Side-chain swaps in a nanobody against a Microvirga dehydrogenase

The target is a dehydrogenase from Microvirga, or possibly one domain of it.

Target sequence: MSRFNAMQAEACYDQIEQDIIRAYVQLALTPDHADGSRTIRLAQFGAVEVRLSEAPLEDTPPTVPPFWVEIYSYESDSIVDSCGCFEFDEDELSAAVELVIEAQQGQLLH

Starting nanobody sequence: QVQLQESGGGLVQPGGSLRLSCAASGFTISDYGMSWVRQAPGEGREWVSSITPRRGNTYYADSVKGRFTIARDNVKNTLYLLMDSLKSDDTAVYYCAKGAKNGFPYANYDYWGQGTQVTVSS

Predicted starting complex, target first:
């Protein structure tokens, strides 16, 4: 793999990571939906939209992550992939970034 | 038509193991959040475990974490709950539940199975 391609891939990873962190901070300022959840759009890639959601506190078991990075498909009108985060620690943030990268790559191959 | 059929329940001694199965038809289980929910006599329903669509991340109630494993076989279109180190407190009817299109994996169920009884007794 060329040095240029490797630099571009790492820059993409870092940008997605920062976008998730920014959205996480902004979510605290976002009004609840009627059901008590909150959602921010992170990105759109072709037919999918990346969202960060916070689940309603009332109905969330304490062992289930309150924050969800979600892949919504416009074609199926459904969440087709997701990963949950408690506090976006290093492992959770890495998993969330990988989810977004996979979604982006899936749309480029179509 | 969506159908969920649980099986594999029974009587087991404390410390024993069981594997529950949930055969799904009418939909592809890897496209939705799937969950196990249990109900002990005289109690409300208690969420046990969930698996997310596609990538299959798993989550567990604190009471079962480390003892139970949710798994999915996409070829057989079947959800499993592998239960180890069973305790009397695990006695319940265990339900398989299908998540809705746009819900959180541990909630927002649109279809349920009829349940399978698990009894842990010496």
């Amino acid at each position: 793999m060329s040095r240029f391609n490797a630099m571009q891939a790492e820059a993409c990873y870092d940008q997605i990571e920062q976008d998730i962190i920014r959205a996480y901070v902004q979510l605290a300022l976002t009004p609840d939906h009627a059901d008590g959840s909150r959602t921010i759009r992170l990105a759109q890639f072709g037919a999918v939209e990346v969202r960060l959601s916070e689940a309603p506190l009332e109905d969330t078991p304490p062992t289930v992550p309150p924050f969800w990075v979600e892949i919504y498909s416009y074609e199926s009108d459904s969440i087709v992939d997701s990963c949950g985060c408690f506090e976006f620690d290093e492992d959770e943030l890495s998993a969330a970034v990988e989810l977004v990268i996979e979604a982006q790559q899936g749309q480029l191959l179509h | 038509q969506v159908q969920l059929q649980e099986s594999g329940g029974g009587l087991v001694q404390p410390g024993g193991s069981l594997r529950l199965s949930c055969a799904a038809s009418g939909f592809t289980i890897s496209d939705y959040g799937m969950s196990w929910v249990r109900q002990a006599p005289g109690e409300g329903r208690e969420w046990v475990s969930s698996i997310t669509p596609r990538r299959g991340n798993t989550y567990y109630a604190d009471s079962v974490k480390g003892r139970f494993t949710i798994a999915r076989d996409n070829v057989k279109n079947t959800l499993y709950l592998l239960m180890d180190s069973l305790k009397s407190d695990d006695t319940a009817v265990y339900y398989c539940a299908k998540g809705a299109k746009n819900g959180f994996p541990y909630a927002n169920y649109d279809y349920w199975g009829q349940g399978t009884q698990v009894t842990v007794s010496s």

All structures here are computed, and every effect on binding is a prediction drawn from them, not a measurement.

The first mutant makes two swaps in the starting nanobody, the initial baseline: R54L in CDR2 and K101L in CDR3. R54 lies against target D81, while K101 touches target S78 and forms a backbone-to-backbone hydrogen bond with target I79. After these swaps, the binder is predicted to hold the target far more loosely than the baseline does. No reliable bound arrangement emerges, so neither swap can be singled out, and both are dropped.

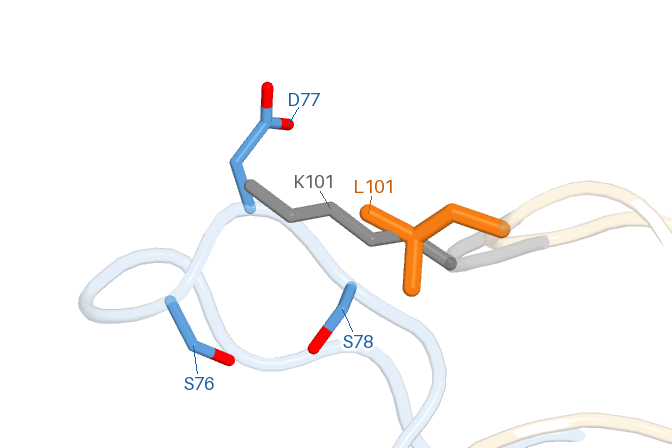
Binder swap K101L beside target S76, D77 and S78, with the old side chain in gray, the new one in orange and target residues in blue. Throughout, dashed lines are the polar contacts of just the one model drawn; the discussion ignores those that don't recur across predictions.

The next mutant combines N102G and Y106W in CDR3. N102 hydrogen-bonds to the backbone of target D77, and Y106 hydrogen-bonds to target T60 while resting against T60, P61, V64 and W68. In the prediction, this mutant looks like a step backward. The tryptophan keeps those neighbors and bonds to the backbone of target D59 instead, but the glycine only grazes target S78 and I79. Binder K101 also loses its backbone bond, and binder P105 leaves target W68. A flexible glycine may loosen the loop, although the pair cannot establish that. The baseline stands.

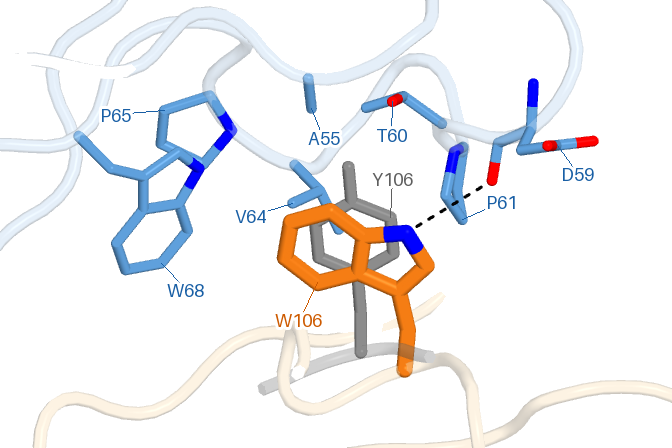
Binder swap Y106W among target D59, T60, P61, V64 and W68.

R54F and R55E alter adjacent CDR2 arginines. Both touch target D81, and R55 also touches target L99 and forms salt bridges with D81 and E102. If these swaps are made, the binder is expected to bind far worse. The model finds no convincing placement, and the pair is discarded. A glutamate facing acidic residues would plausibly be repelled, though the phenylalanine may also contribute.

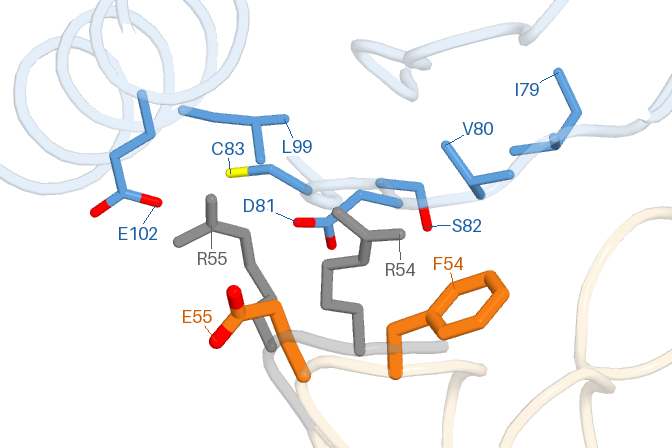
Binder swaps R54F and R55E near target V80, D81, L99 and E102.

P105F replaces a CDR3 proline that sits against target W68. Introduced into the baseline, it produces a predicted gain in binding and is carried forward. The phenylalanine meets the same tryptophan, while binder Y106 gives up its own contact with it. A broad aromatic ring probably covers W68 better than proline's small ring does.

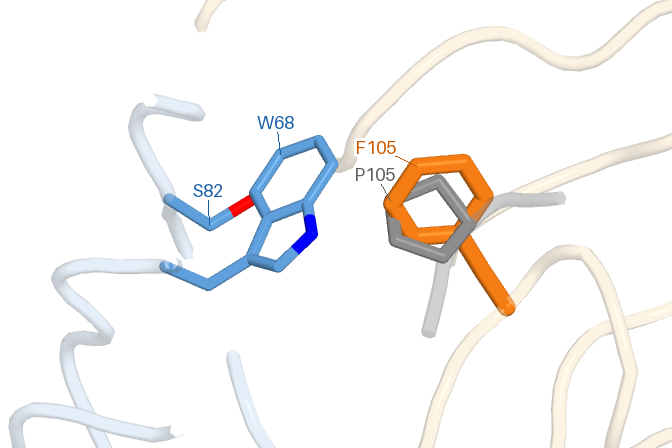
Binder swap P105F beside target W68 and S82.

K101L now comes alone. In the new baseline, the lysine touches target D77 and S78 and retains its backbone bond to I79. The swap renders the binder less potent in predicted binding and is not kept. Leucine touches only S78, the backbone bond disappears, and binder P53 parts from target V80. Leucine has the same backbone groups as lysine, so the side chain presumably helps position the loop, perhaps through attraction to the acidic D77.

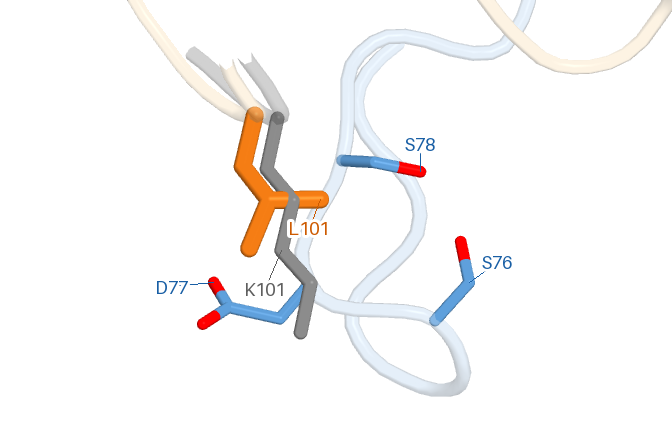
Binder swap K101L near target S76, D77 and S78.

Y106I removes the CDR3 tyrosine that hydrogen-bonds to target T60 and lies across T60, P61 and V64. After this swap, the modeled binder holds on far more loosely than the baseline does, so tyrosine stays. Isoleucine reaches only V64, and a new contact between binder R54 and target V80 does not compensate. Hydrophobicity alone seems insufficient here, since a short, branched side chain cannot span the surface that a ring covers.

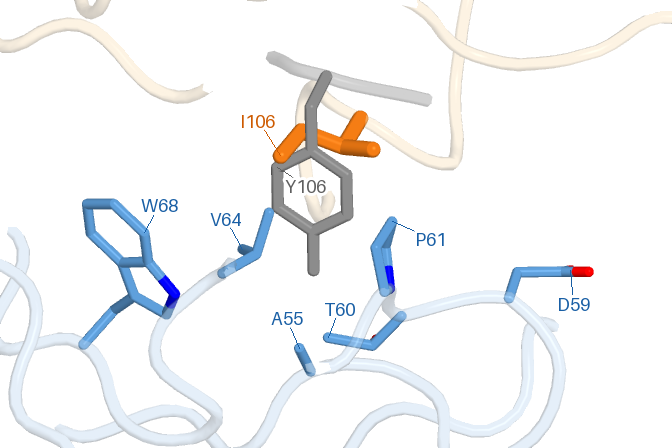
Binder swap Y106I among target T60, P61, V64 and W68.

R55H changes the CDR2 arginine that forms salt bridges with target D81 and E102. This mutant looks like a step backward in the model and is set aside. Histidine hydrogen-bonds to both acids and touches target D81 and L99, but the salt bridges are gone. Because histidine is mostly uncharged near neutral pH, the likely cost is lost electrostatic attraction.

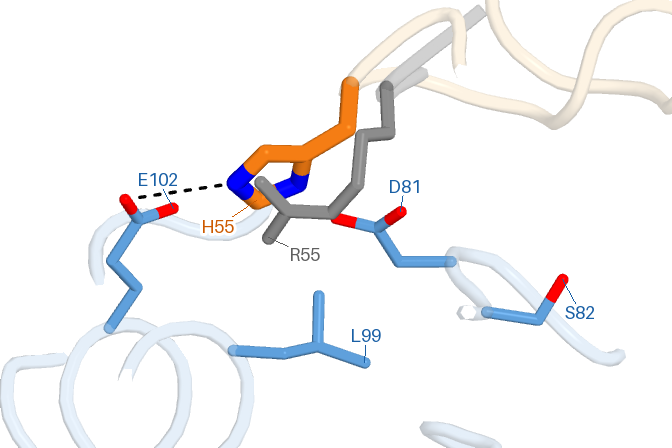
Binder swap R55H facing target D81, L99 and E102.

R54A and Y106F come together. The first shortens the CDR2 arginine beside target D81, and the second removes the CDR3 hydroxyl available for hydrogen bonding to target T60. If both are made, the binder is predicted to bind better, and the pair joins the baseline. Alanine still touches D81. Phenylalanine lacks the hydrogen bond but adds target A55, D59 and W68 to its contacts with T60, P61 and V64. Broader packing may explain the gain, although neither swap is isolated. Evidently the long arginine and the hydroxyl can both be spared.

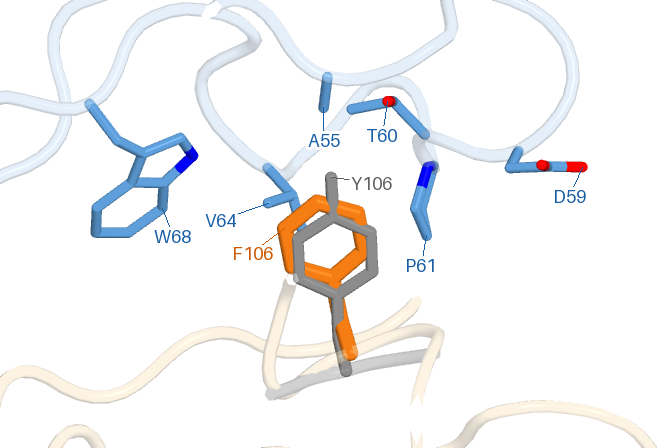
Binder swap Y106F among target A55, D59, T60, P61, V64 and W68.

Y59I replaces a CDR2 tyrosine nestled against target V64, P65 and W68. Introduced into the baseline, it produces a large loss in computed binding and is rejected. With no dependable complex to inspect, the reason is tentative: this nonpolar patch may need the reach and flat face of a ring.

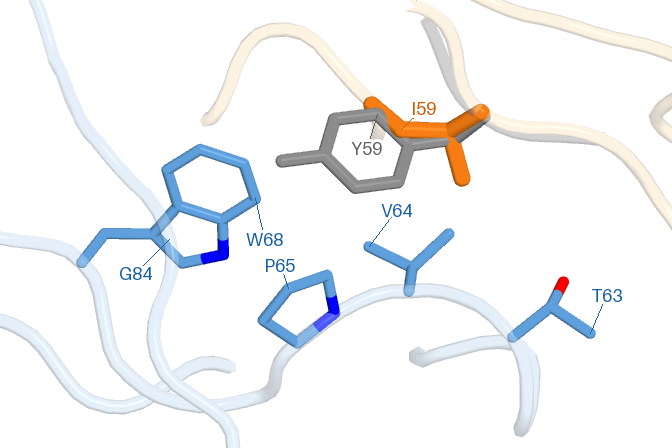
Binder swap Y59I, laid onto the earlier design's pose, near target V64, P65 and W68.

A107S adds a hydroxyl to a CDR3 alanine that only brushes target D59. By prediction, it leaves the binder about as potent as before. Serine remains just as peripheral, which probably explains the indifference, although binder N102 loses a contact with target Y72. The baseline keeps alanine.

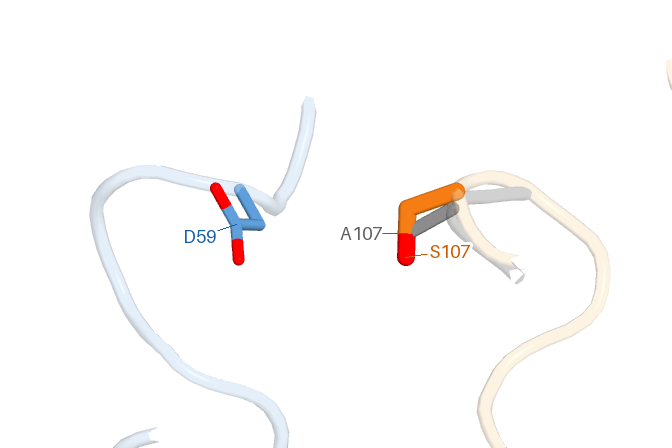
Binder swap A107S beside target D59.

N102G is next tested alone. In the current baseline, this CDR3 asparagine hydrogen-bonds to target R51 and leans on target Y72. After the swap, the binder is expected to grip more loosely, so asparagine is retained. Glycine makes no lasting contact, binder K101 loses its backbone bond to target I79, and binder F104 loses touch with target E54. The asparagine appears both to engage the target and to steady its neighbors.

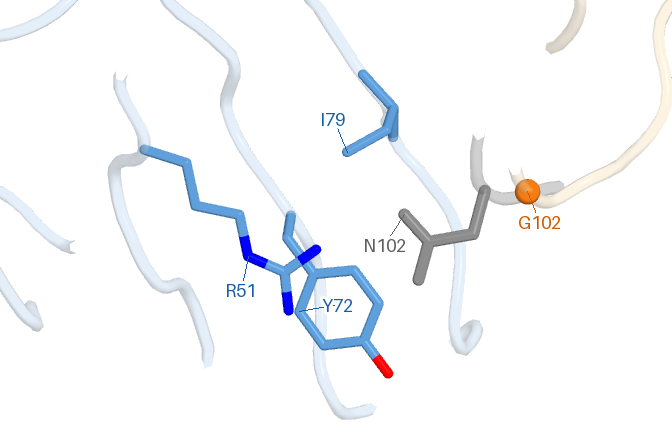
Binder swap N102G near target R51, Y72 and I79.

Y59V returns to the CDR2 tyrosine that covers target V64, P65 and W68. As modeled, this mutant looks like a long step backward, and it is dropped. Like isoleucine, valine yields no trustworthy bound structure. Together they suggest that a small, branched hydrocarbon cannot stand in for this ring.

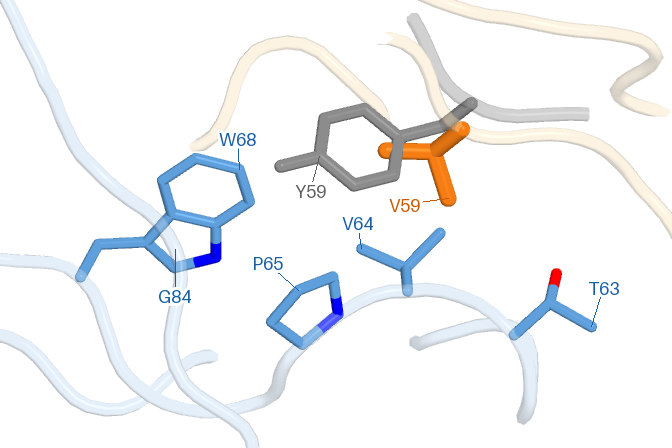
Binder swap Y59V near target V64, P65 and W68.

Another CDR3 mutant pairs N102G with F106W. The asparagine engages target R51 and Y72, and the phenylalanine contacts target A55, D59, T60, P61, V64 and W68. If both swaps are made, the binder is predicted to bind about equally well, and the baseline is unchanged. Glycine brings the same contact losses as before, while tryptophan keeps the ring's partners except D59. Since N102G alone is unfavorable in this same baseline, tryptophan seems to offset its cost. Its larger surface may be responsible, but it gains no new partner that would show this.

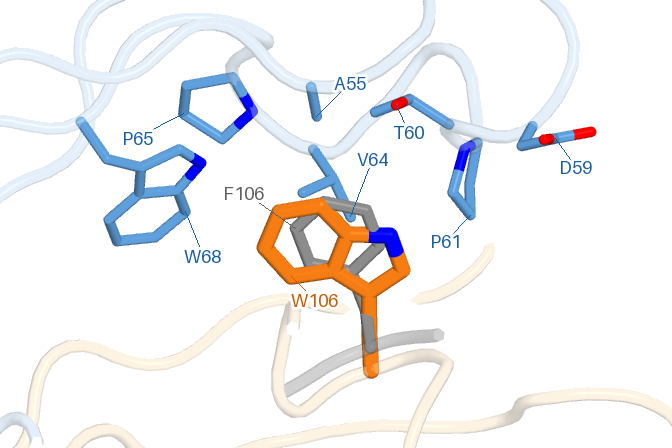
Binder swap F106W among target A55, T60, P61, V64 and W68.

Y32M changes a CDR1 tyrosine that scarcely reaches target S78. Introduced into the baseline, it produces a gain in predicted binding and is adopted. Methionine has no persistent contact with the target, so the contacts do not explain the improvement.

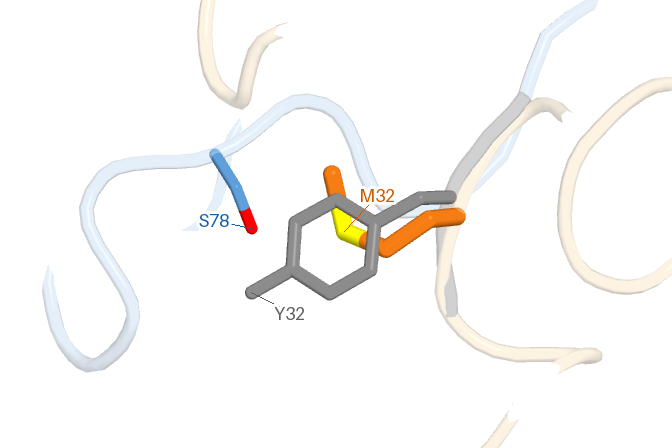
Binder swap Y32M near target S78.

K101H and N102G alter neighboring CDR3 residues. The lysine touches target S78 and bonds to the I79 backbone, while the asparagine meets target R51 and Y72. The pair renders the modeled binder less potent at binding and is not kept. Histidine still touches S78 but bonds to the backbone of target D77 in place of I79. Glycine disengages, and binder F104 again loses target E54. The glycine could account for the decline, leaving histidine's own effect uncertain.

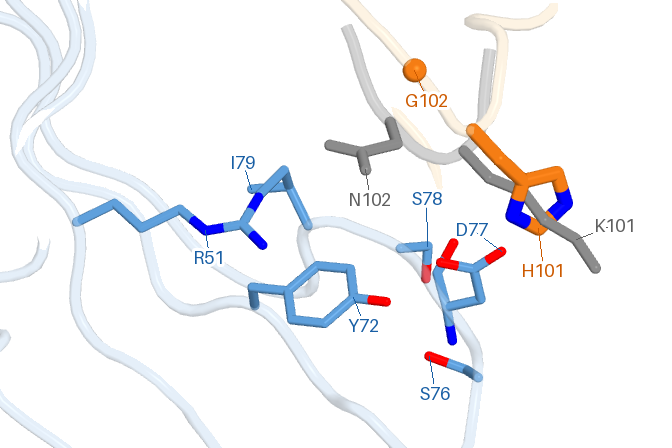
Binder swaps K101H and N102G near target R51, Y72, D77, S78 and I79.

R55S shortens the CDR2 arginine that pairs with target D81 and E102. After this swap, the binder is predicted to hold on far more loosely than the baseline does, and arginine stays. Serine hydrogen-bonds to D81 through both side chain and backbone, but forms no salt bridge and misses E102. Alongside the milder loss with histidine, which reaches both acids, this suggests that charge and length each matter.

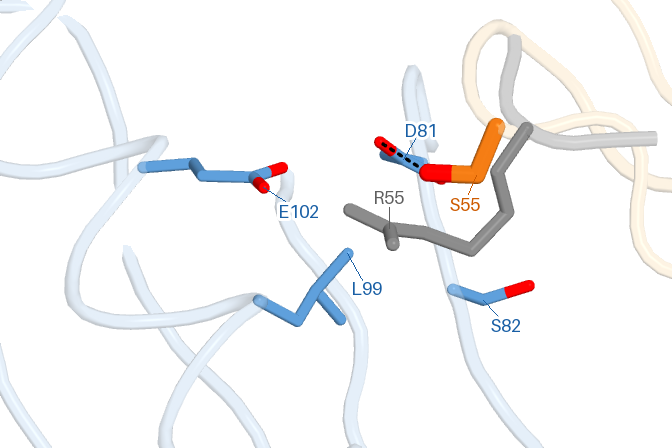
Binder swap R55S facing target D81, L99 and E102.

The best design overall carries Y32M, R54A, P105F and Y106F. It is predicted to bind far better than the starting nanobody, and its interface is modeled with confidence.

Final sequence: QVQLQESGGGLVQPGGSLRLSCAASGFTISDMGMSWVRQAPGEGREWVSSITPARGNTYYADSVKGRFTIARDNVKNTLYLLMDSLKSDDTAVYYCAKGAKNGFFFANYDYWGQGTQVTVSS

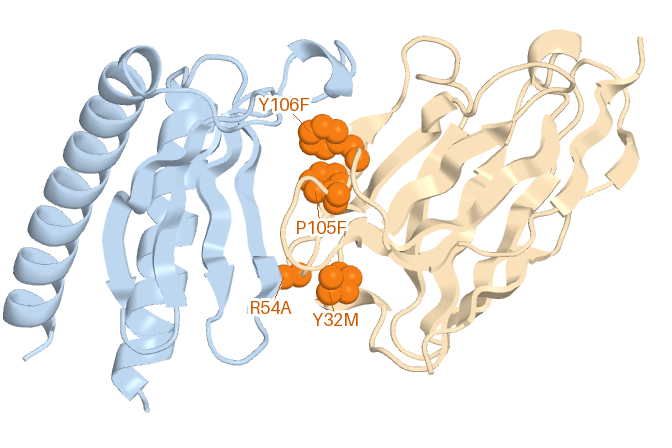
The whole final complex, with the target in pale blue, the binder in pale orange and the side chains that differ from the start as orange spheres.

The predictions favor a binder that covers target W68 and the nearby P61, V64 and P65 with aromatic rings. That means tyrosine at binder position 59, phenylalanine at 105, and phenylalanine or possibly tryptophan at 106, where a hydroxyl appears unnecessary. Binder F104 and framework W47 also lie on this surface, though neither is varied. On the polar side, the models favor a long, positive arginine at binder 55 to bridge target D81 and E102, lysine at 101 to support the backbone bond to target I79, and asparagine at 102 to meet target R51 and Y72.

Elsewhere in the binder, alanine suffices at 54, serine makes little difference at 107, and methionine is preferred at 32 for reasons the contacts leave open. The predictions argue against small branched side chains at 59 or 106, neutral or acidic replacements at 55, leucine at 101, and an uncompensated glycine at 102.